The target was a PRC-barrel domain-containing protein from a Chloroflexota bacterium: MRTGKDLAGLAIIDVRDGKKLGAVDEVVISPDDGRLLGFVMKRGGLFSSEEAIVEMEDVRSIGPDAITVEGDEVVHTPEASAEAFRDARGGDRSLVGRKVVTQGGSVAGQVSDFVVNEEQRRVTALIVGGGLLEQGNALQADRIVSVGPDVIIVRDDGAADGDAGPFAAT

The starting design was a 75-residue helical minibinder: SRFMRIYKRVLEEYEGYSDEEIYRIAKENLRILRKRGYNPSFLDWAERTLDEAYRRGDRKLLREYAAFIRAFVEQ

Folding the sequences together gives this model.
């Protein structure tokens, strides 16, 4: 399992010819259920800042040293991406920087990062608190009730949970 | 993060353990998290994945999930 920060800068490689297509700039997460929707990558050198995207359905592998795809035809402009992918990139529902508030109205902290389960291709925990000192603790993603425009709502500590939350693993 | 420091340390520690030792420790850590009132759906999912990894001899998956569970205990 790796964080969004651990995945940033990871090379995206075409396995058909061994060509580096770019490096991860952003991991795109569904605010509705925590699925990885894909990656935004930077292409070109210091002379270009073109954004390109790879949707998760076109990802062959999320490996320890690289993300792999089968052919460069899977690389699209942001405008060609699915609506869910574009909506998830919106600042209003981004995970990092959001306050975490319990259903009872207590502030639990701010999201500084997230933990990805690469096998399931979803968020499995939020890193809450820590800031620049990297001292944040994990909050299980299945405690998430909703990702709102201002805050992430989580269940109260010790609340009975008869139902899986929207971010629960299956 | 403190969580990720613990997770990475435990992954390295478990390189020297047998699958049976890793599995036994992980089952105990799941029991500790249940007693602490962690969500049953989360713990049941983690336990099913751990049990399957052990049954298959999938050492990589076993170590990753066991370290993940232990990081919740130790944070």
């Amino acid at each position: 399992m790796r964080t969004g920060k651990d995945l940033a800068g990871l090379a995206i490689i075409d396995v058909r010819d061994g060509k580096k297509l770019g490096a991860v700039d952003e991991v795109v997460i569904s605010p509705d259920d925590g699925r990885l929707l894909g990656f935004v990558m930077k292409r070109g050198g210091l002379f270009s800042s073109e954004e390109a995207i790879v949707e998760m359905e076109d990802v062959r592998s999320i490996g320890p040293d690289a993300i792999t795809v089968e052919g460069d035809e899977v690389v699209h402009t942001p405008e060609a991406s699915a609506e869910a992918f574009r909506d998830a990139r919106g600042g209003d529902r981004s995970l990092v920087g959001r306050k975490v508030v319990t259903q009872g109205g207590s502030v639990a902290g701010q999201v500084s990062d997230f933990v990805v389960n690469e096998e399931q291709r979803r968020v499995t925990a939020l890193i809450v608190g820590g800031g620049l000192l990297e001292q944040g603790n994990a909050l299980q993603a299945d405690r998430i009730v909703s990702v709102g425009p201002d805050v992430i709502i989580v269940r109260d500590d010790g609340a009975a949970d008869g139902d899986a939350g929207p971010f629960a693993a299956t | 993060s403190r969580f990720m420091r613990i997770y990475k340390r435990v992954l390295e520690e478990y390189e020297g353990y047998s699958d049976e030792e890793i599995y036994r420790i992980a089952k105990e850590n799941l029991r500790i998290l249940r007693k602490r009132g962690y969500n049953p759906s989360f713990l049941d999912w983690a336990e099913r994945t751990l049990d399957e990894a052990y049954r298959r001899g999938d050492r990589k998956l076993l170590r990753e999930y066991a370290a993940f569970i232990r990081a919740f205990v130790e944070q």

The site ran from the target's N-terminus (M1, T3, D6) across strand residues V115, N117, T124 and I127 to the stretch from E134 to D142, with loop residues such as E119, Q120 and A169 nearby. The binder faced it with its first, third and fourth helices. All structures and changes in binding described here came from computer prediction, and none was measured. Each mutant was built on the baseline, the best design up to that point, and compared with it. Substitutions always refer to the binder.

The first mutant, E12K, reversed the charge of a first-helix residue that had no lasting contact with the target. It seemed to enhance predicted affinity and became the baseline. The lysine made no lasting contact either, so contacts did not explain the gain, though extra positive charge may have suited this acidic target from a distance.

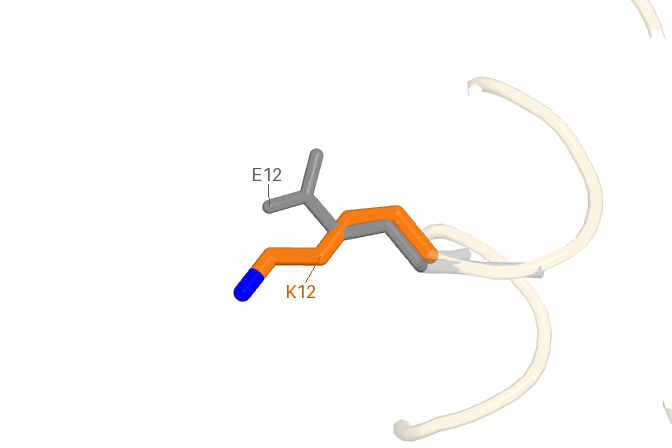
E12K, with no target residue close enough to draw; in the close-ups, old side chains are gray, new ones orange and target residues blue. Here and below, any dashes link polar atoms that lie close in one sampled model; the description keeps to bonds found in a majority of the models.

Y38N replaced a loop tyrosine that rested against the target's Q140. Modelled engagement was greatly reduced, and the tyrosine stayed. The asparagine only grazed Q140, and the binder's R5 lost its hydrogen bond to the backbone of target E134. The smaller side chain probably could not cover the surface that the ring had.

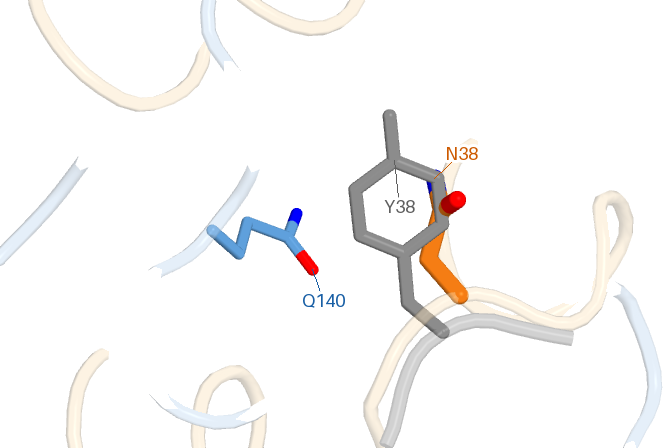
Y38N beside the target's Q140.

N39F and F68H were made together. N39 had hydrogen-bonded to the target's D142, while F68, in the fourth helix, lay against target M1 and T124. The pair gave a badly compromised predicted affinity and was dropped. No reliable bound structure emerged. Phenylalanine cannot replace an amide's hydrogen bond, and histidine is more polar than the ring it displaced, so either could have been responsible.

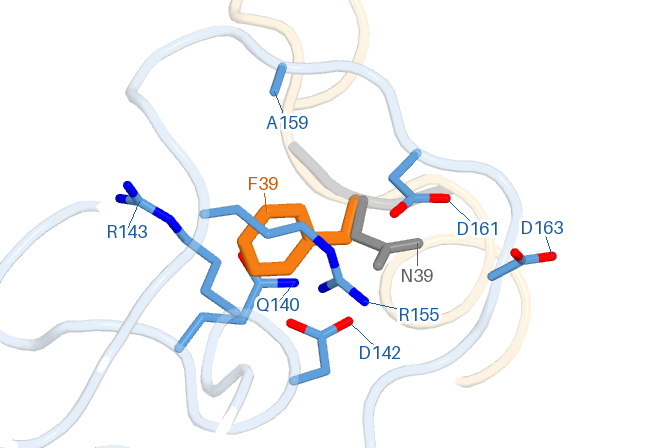
N39F laid onto the baseline's pose, near target residues including Q140, D142 and D163.

Q75E altered the binder's C-terminal residue, which touched the target's N137 and A138 and hydrogen-bonded to the A138 backbone. It seemed to diminish predicted affinity sharply and was not kept. The model could not place this mutant with confidence. Glutamate is nearly the same shape as glutamine but is charged and cannot donate a hydrogen bond, which suggested that the neutral amide mattered.

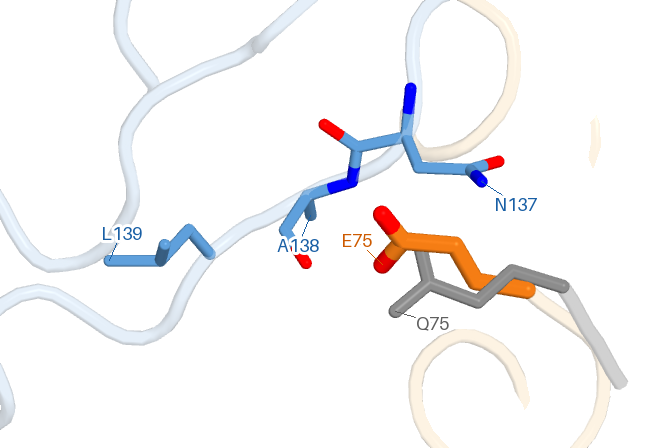
Q75E laid onto the baseline's pose, with the target's N137, A138 and L139.

L61F enlarged a fourth-helix residue that only brushed the target's E119. Computed engagement improved, and this mutant became the baseline. The ring packed against E119, plausibly because it reached farther than leucine. The binder's N39 and S41 gained hydrogen bonds to the target's D163 backbone and D142, respectively. Against that, binder R5 and Y65 lost their bonds to target E134 and N117, and binder D58 came near the like-charged E119, so the gain probably reflected a wider adjustment.

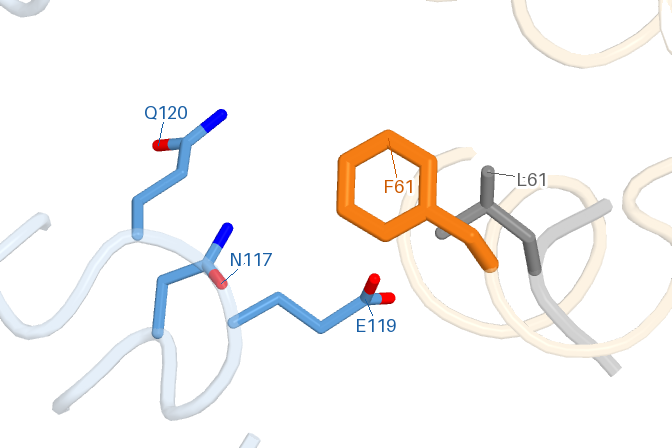
L61F with the target's N117, E119 and Q120.

The next mutant combined R31E and T49Q. R31, in the second helix, had no persistent target contact, and T49, in the third, just reached the target's Q120. Together they gave an improved predicted affinity, and both joined the baseline. E31 remained clear of the target and Q49 still only skimmed Q120. The contacts offered no explanation, and neither substitution could be credited alone.

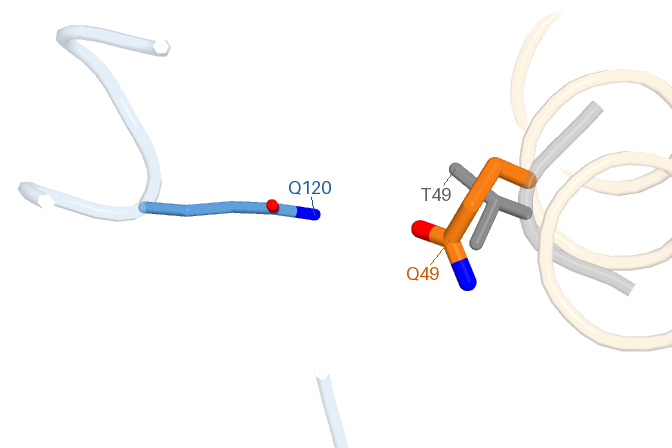
T49Q beside the target's Q120.

F3V and K8E both changed the first helix. F3 sat against the target's V115, I127 and A138, with a main-chain hydrogen bond to G136, whereas K8 lightly touched target D6. The pair seemed to weaken predicted binding greatly and was discarded. The binder adopted a different pose, in which V3 had no stable contact and E8 hydrogen-bonded to the backbone of target M1. Valine may have been too small for the hydrophobic patch, but the charge reversal could also have contributed.

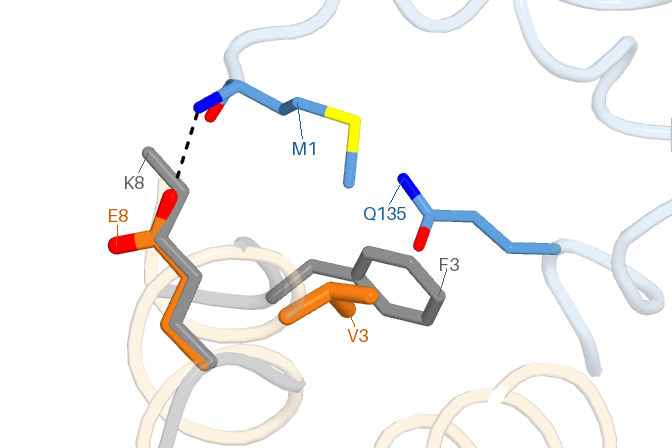
F3V and K8E near the target's M1 and Q135, with the old binder laid onto the new pose.

F42N replaced a third-helix ring that lay across the target's Q140 and D142. Modelled engagement fell steeply, so F42 was retained. The mutant had no dependable docked position. Although both target residues are polar, their side chains include methylene groups on which a ring can rest, and asparagine probably supplied too little surface for that.

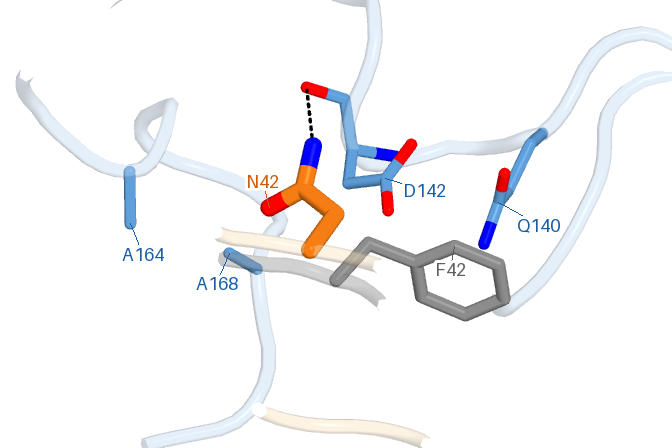
F42N with the target's Q140, D142, A164 and A168.

F3L returned to the ring on the target's V115, I127 and A138, this time as a lone substitution. It gave a severely compromised predicted affinity and was set aside. The model found no convincing arrangement for the complex. Leucine is also hydrophobic, so the patch appeared to need phenylalanine's size or flat shape as well.

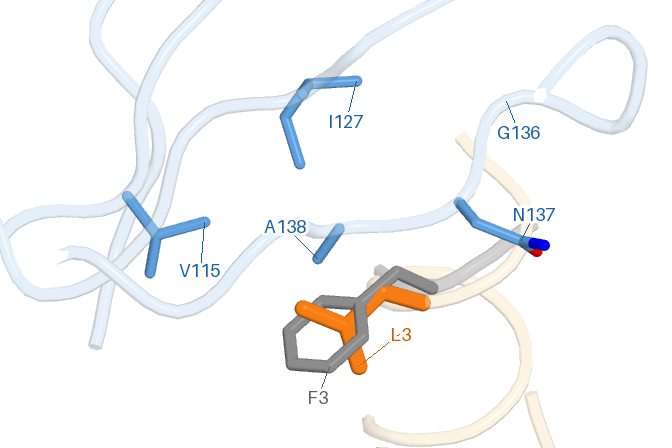
F3L with the target's V115, I127, G136, N137 and A138.

F72M put a flexible chain in place of a fourth-helix ring that contacted the target's A138 and Q140. It seemed to diminish predicted affinity greatly, and the baseline stood. Methionine kept Q140 but lost A138, against which the binder's Q75 now packed. Binder R2 also lost its main-chain bond to target G136. The broad ring may have helped hold the binder in register along this strand.

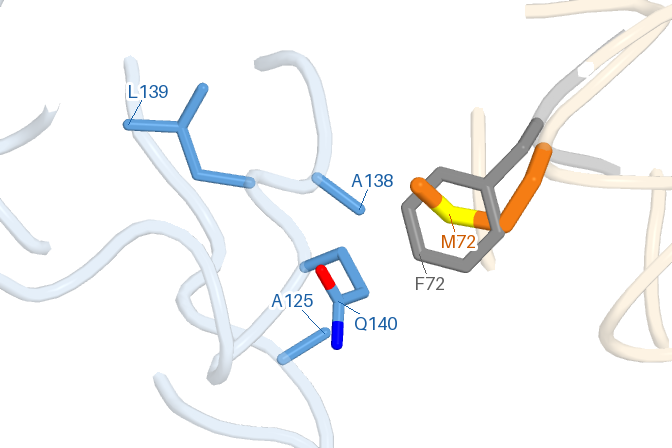
F72M with the target's A125, A138, L139 and Q140.

P40A changed a proline at the start of the third helix that made only glancing contact with the target's G162. Computed engagement was reduced, though less drastically, and the proline stayed. Alanine made no sustained contact. The binder's N39 stopped packing on G162, while F42 gained a backbone hydrogen bond to target D142. Proline's rigidity may have helped position the neighboring residues.

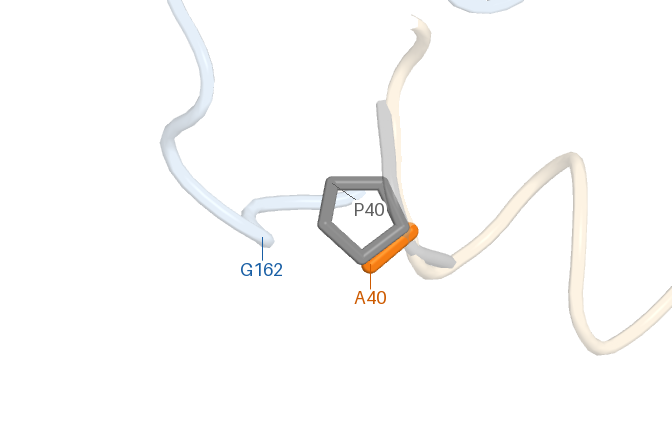
P40A beside the target's G162.

R63M removed a charge from a fourth-helix position with no regular target contact. Predicted affinity was essentially conserved, and the baseline kept its arginine. Methionine also stayed off the target. Elsewhere, the binder's Y38 regained target Q140, Y65 hydrogen-bonded to target N117 and E119, and E64 no longer sat near the like-charged E119. Binder N39, however, lost target G162 and D163, and these shifts may have cancelled out.

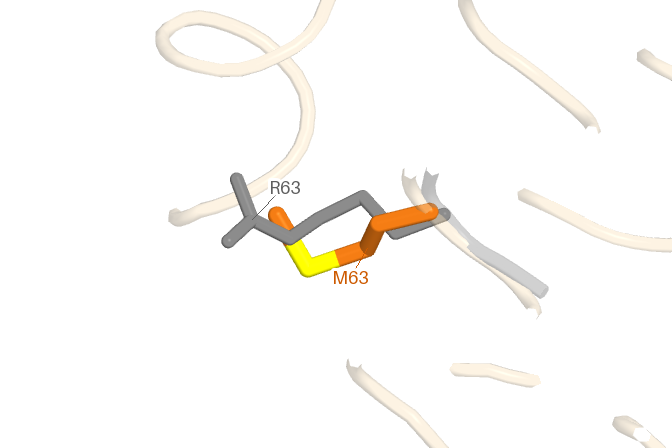
R63M, with no target residue near enough to draw.

F68L exchanged the ring that now lay against the target's M1, T124 and A125 for a smaller, branched side chain. It seemed to lower predicted affinity substantially and was not adopted. Leucine reached only M1. The binder's Q75 gained packing on target A138, but S1, R2 and F3 all lost contacts with target G136. The ring probably spanned a gap that leucine could not, with effects reaching the binder's N-terminus.

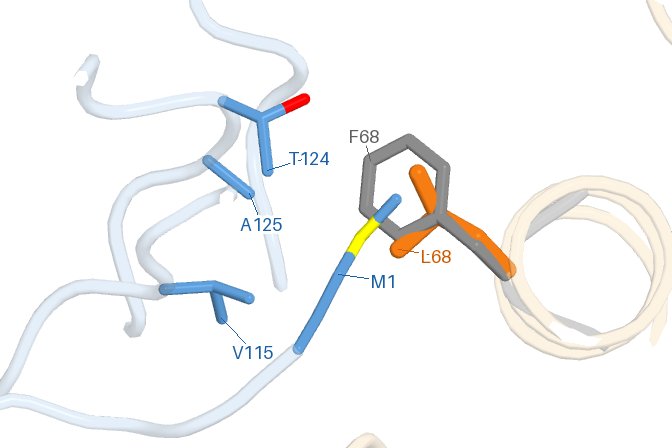
F68L with the target's M1, V115, T124 and A125.

R2Q and Q75R altered both ends of the binder. R2 made a main-chain hydrogen bond to the target's G136, and Q75 touched target N137 and bonded to the A138 backbone. Modelled engagement was much reduced, and neither substitution was kept. The complex could not be predicted with confidence. Glutamine could in principle retain a main-chain bond, which cast suspicion on the long, charged R75, but the two effects were not separated.

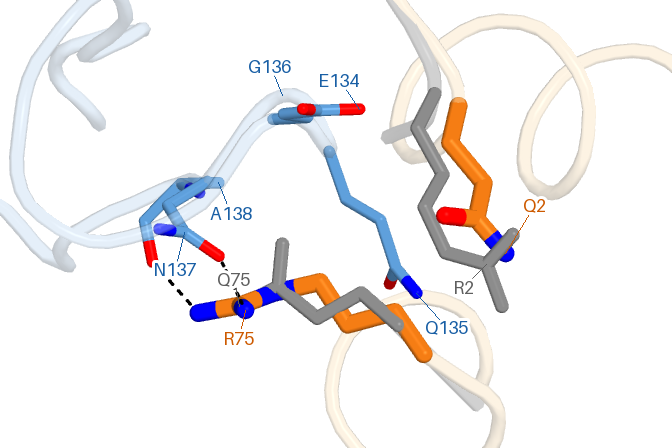
R2Q and Q75R with the target's E134 through A138.

F3Y added a hydroxyl to the ring resting on the target's V115, I127 and A138. The resulting predicted affinity was heavily compromised, and F3 remained. No trustworthy binding mode was found. The hydroxyl may have been crowded, or buried without a partner. Together with the valine and leucine mutants, this pointed to a snug, nonpolar site matched to phenylalanine.

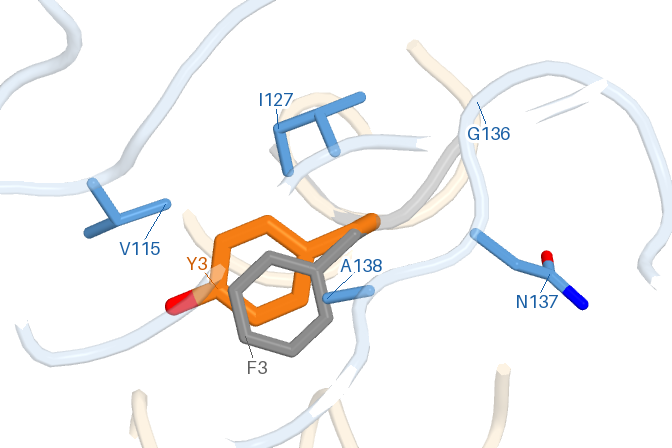
F3Y laid onto the baseline's pose, with the target's V115, I127 and G136 through A138.

F68L was then paired with Q75K, changing both the ring on the target's M1, T124 and A125 and the amide at target N137 and A138. The pair seemed to diminish predicted affinity greatly and was rejected. Its placement on the target was uncertain. Because F68L had already been costly alone, the result said little about lysine.

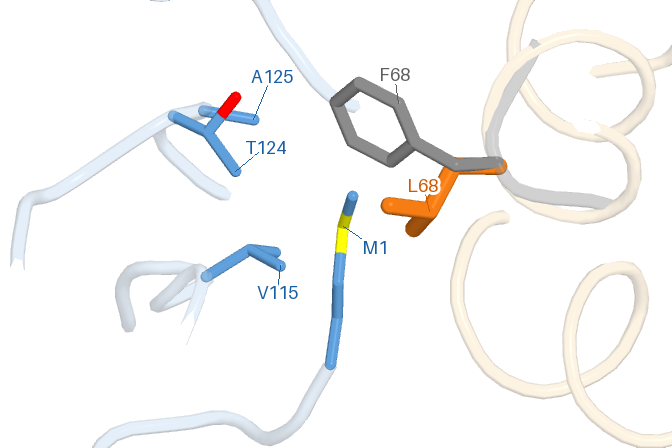
F68L laid onto the baseline's pose, with the target's M1, V115, T124 and A125.

The best design overall carried E12K, R31E, T49Q and L61F: SRFMRIYKRVLKEYEGYSDEEIYRIAKENLEILRKRGYNPSFLDWAERQLDEAYRRGDRKFLREYAAFIRAFVEQ

Its interface was modelled with confidence, and its predicted binding was far better than that of the starting design. None of the four new side chains was a firm contact in the final structure, not even F61, so the gains may have been largely indirect.

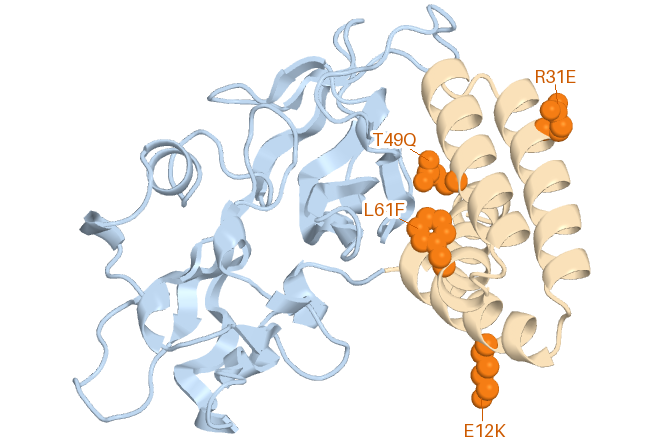
The final complex, with the target pale blue, the binder pale orange and the substituted side chains as orange spheres.

For this target, the predictions favored phenylalanine at four binder positions: 3 on the target's V115, I127 and A138; 42 on Q140 and D142; 68 on M1, T124 and A125; and 72 on A138 and Q140. They also favored neutral glutamine at 75 beside the A138 backbone, proline at 40 and tyrosine at 38, although that tyrosine's contact came and went. Main-chain bonds from binder positions 2 and 3 to target G136, and small polar side chains at 39 and 41 facing target D142, completed the modelled interface. The changes to avoid, by these predictions, were shrinking the interface rings, adding a hydroxyl at 3, and placing a charge at 75, though only glutamate was tested there alone. Room for improvement lay at the rim and away from the interface.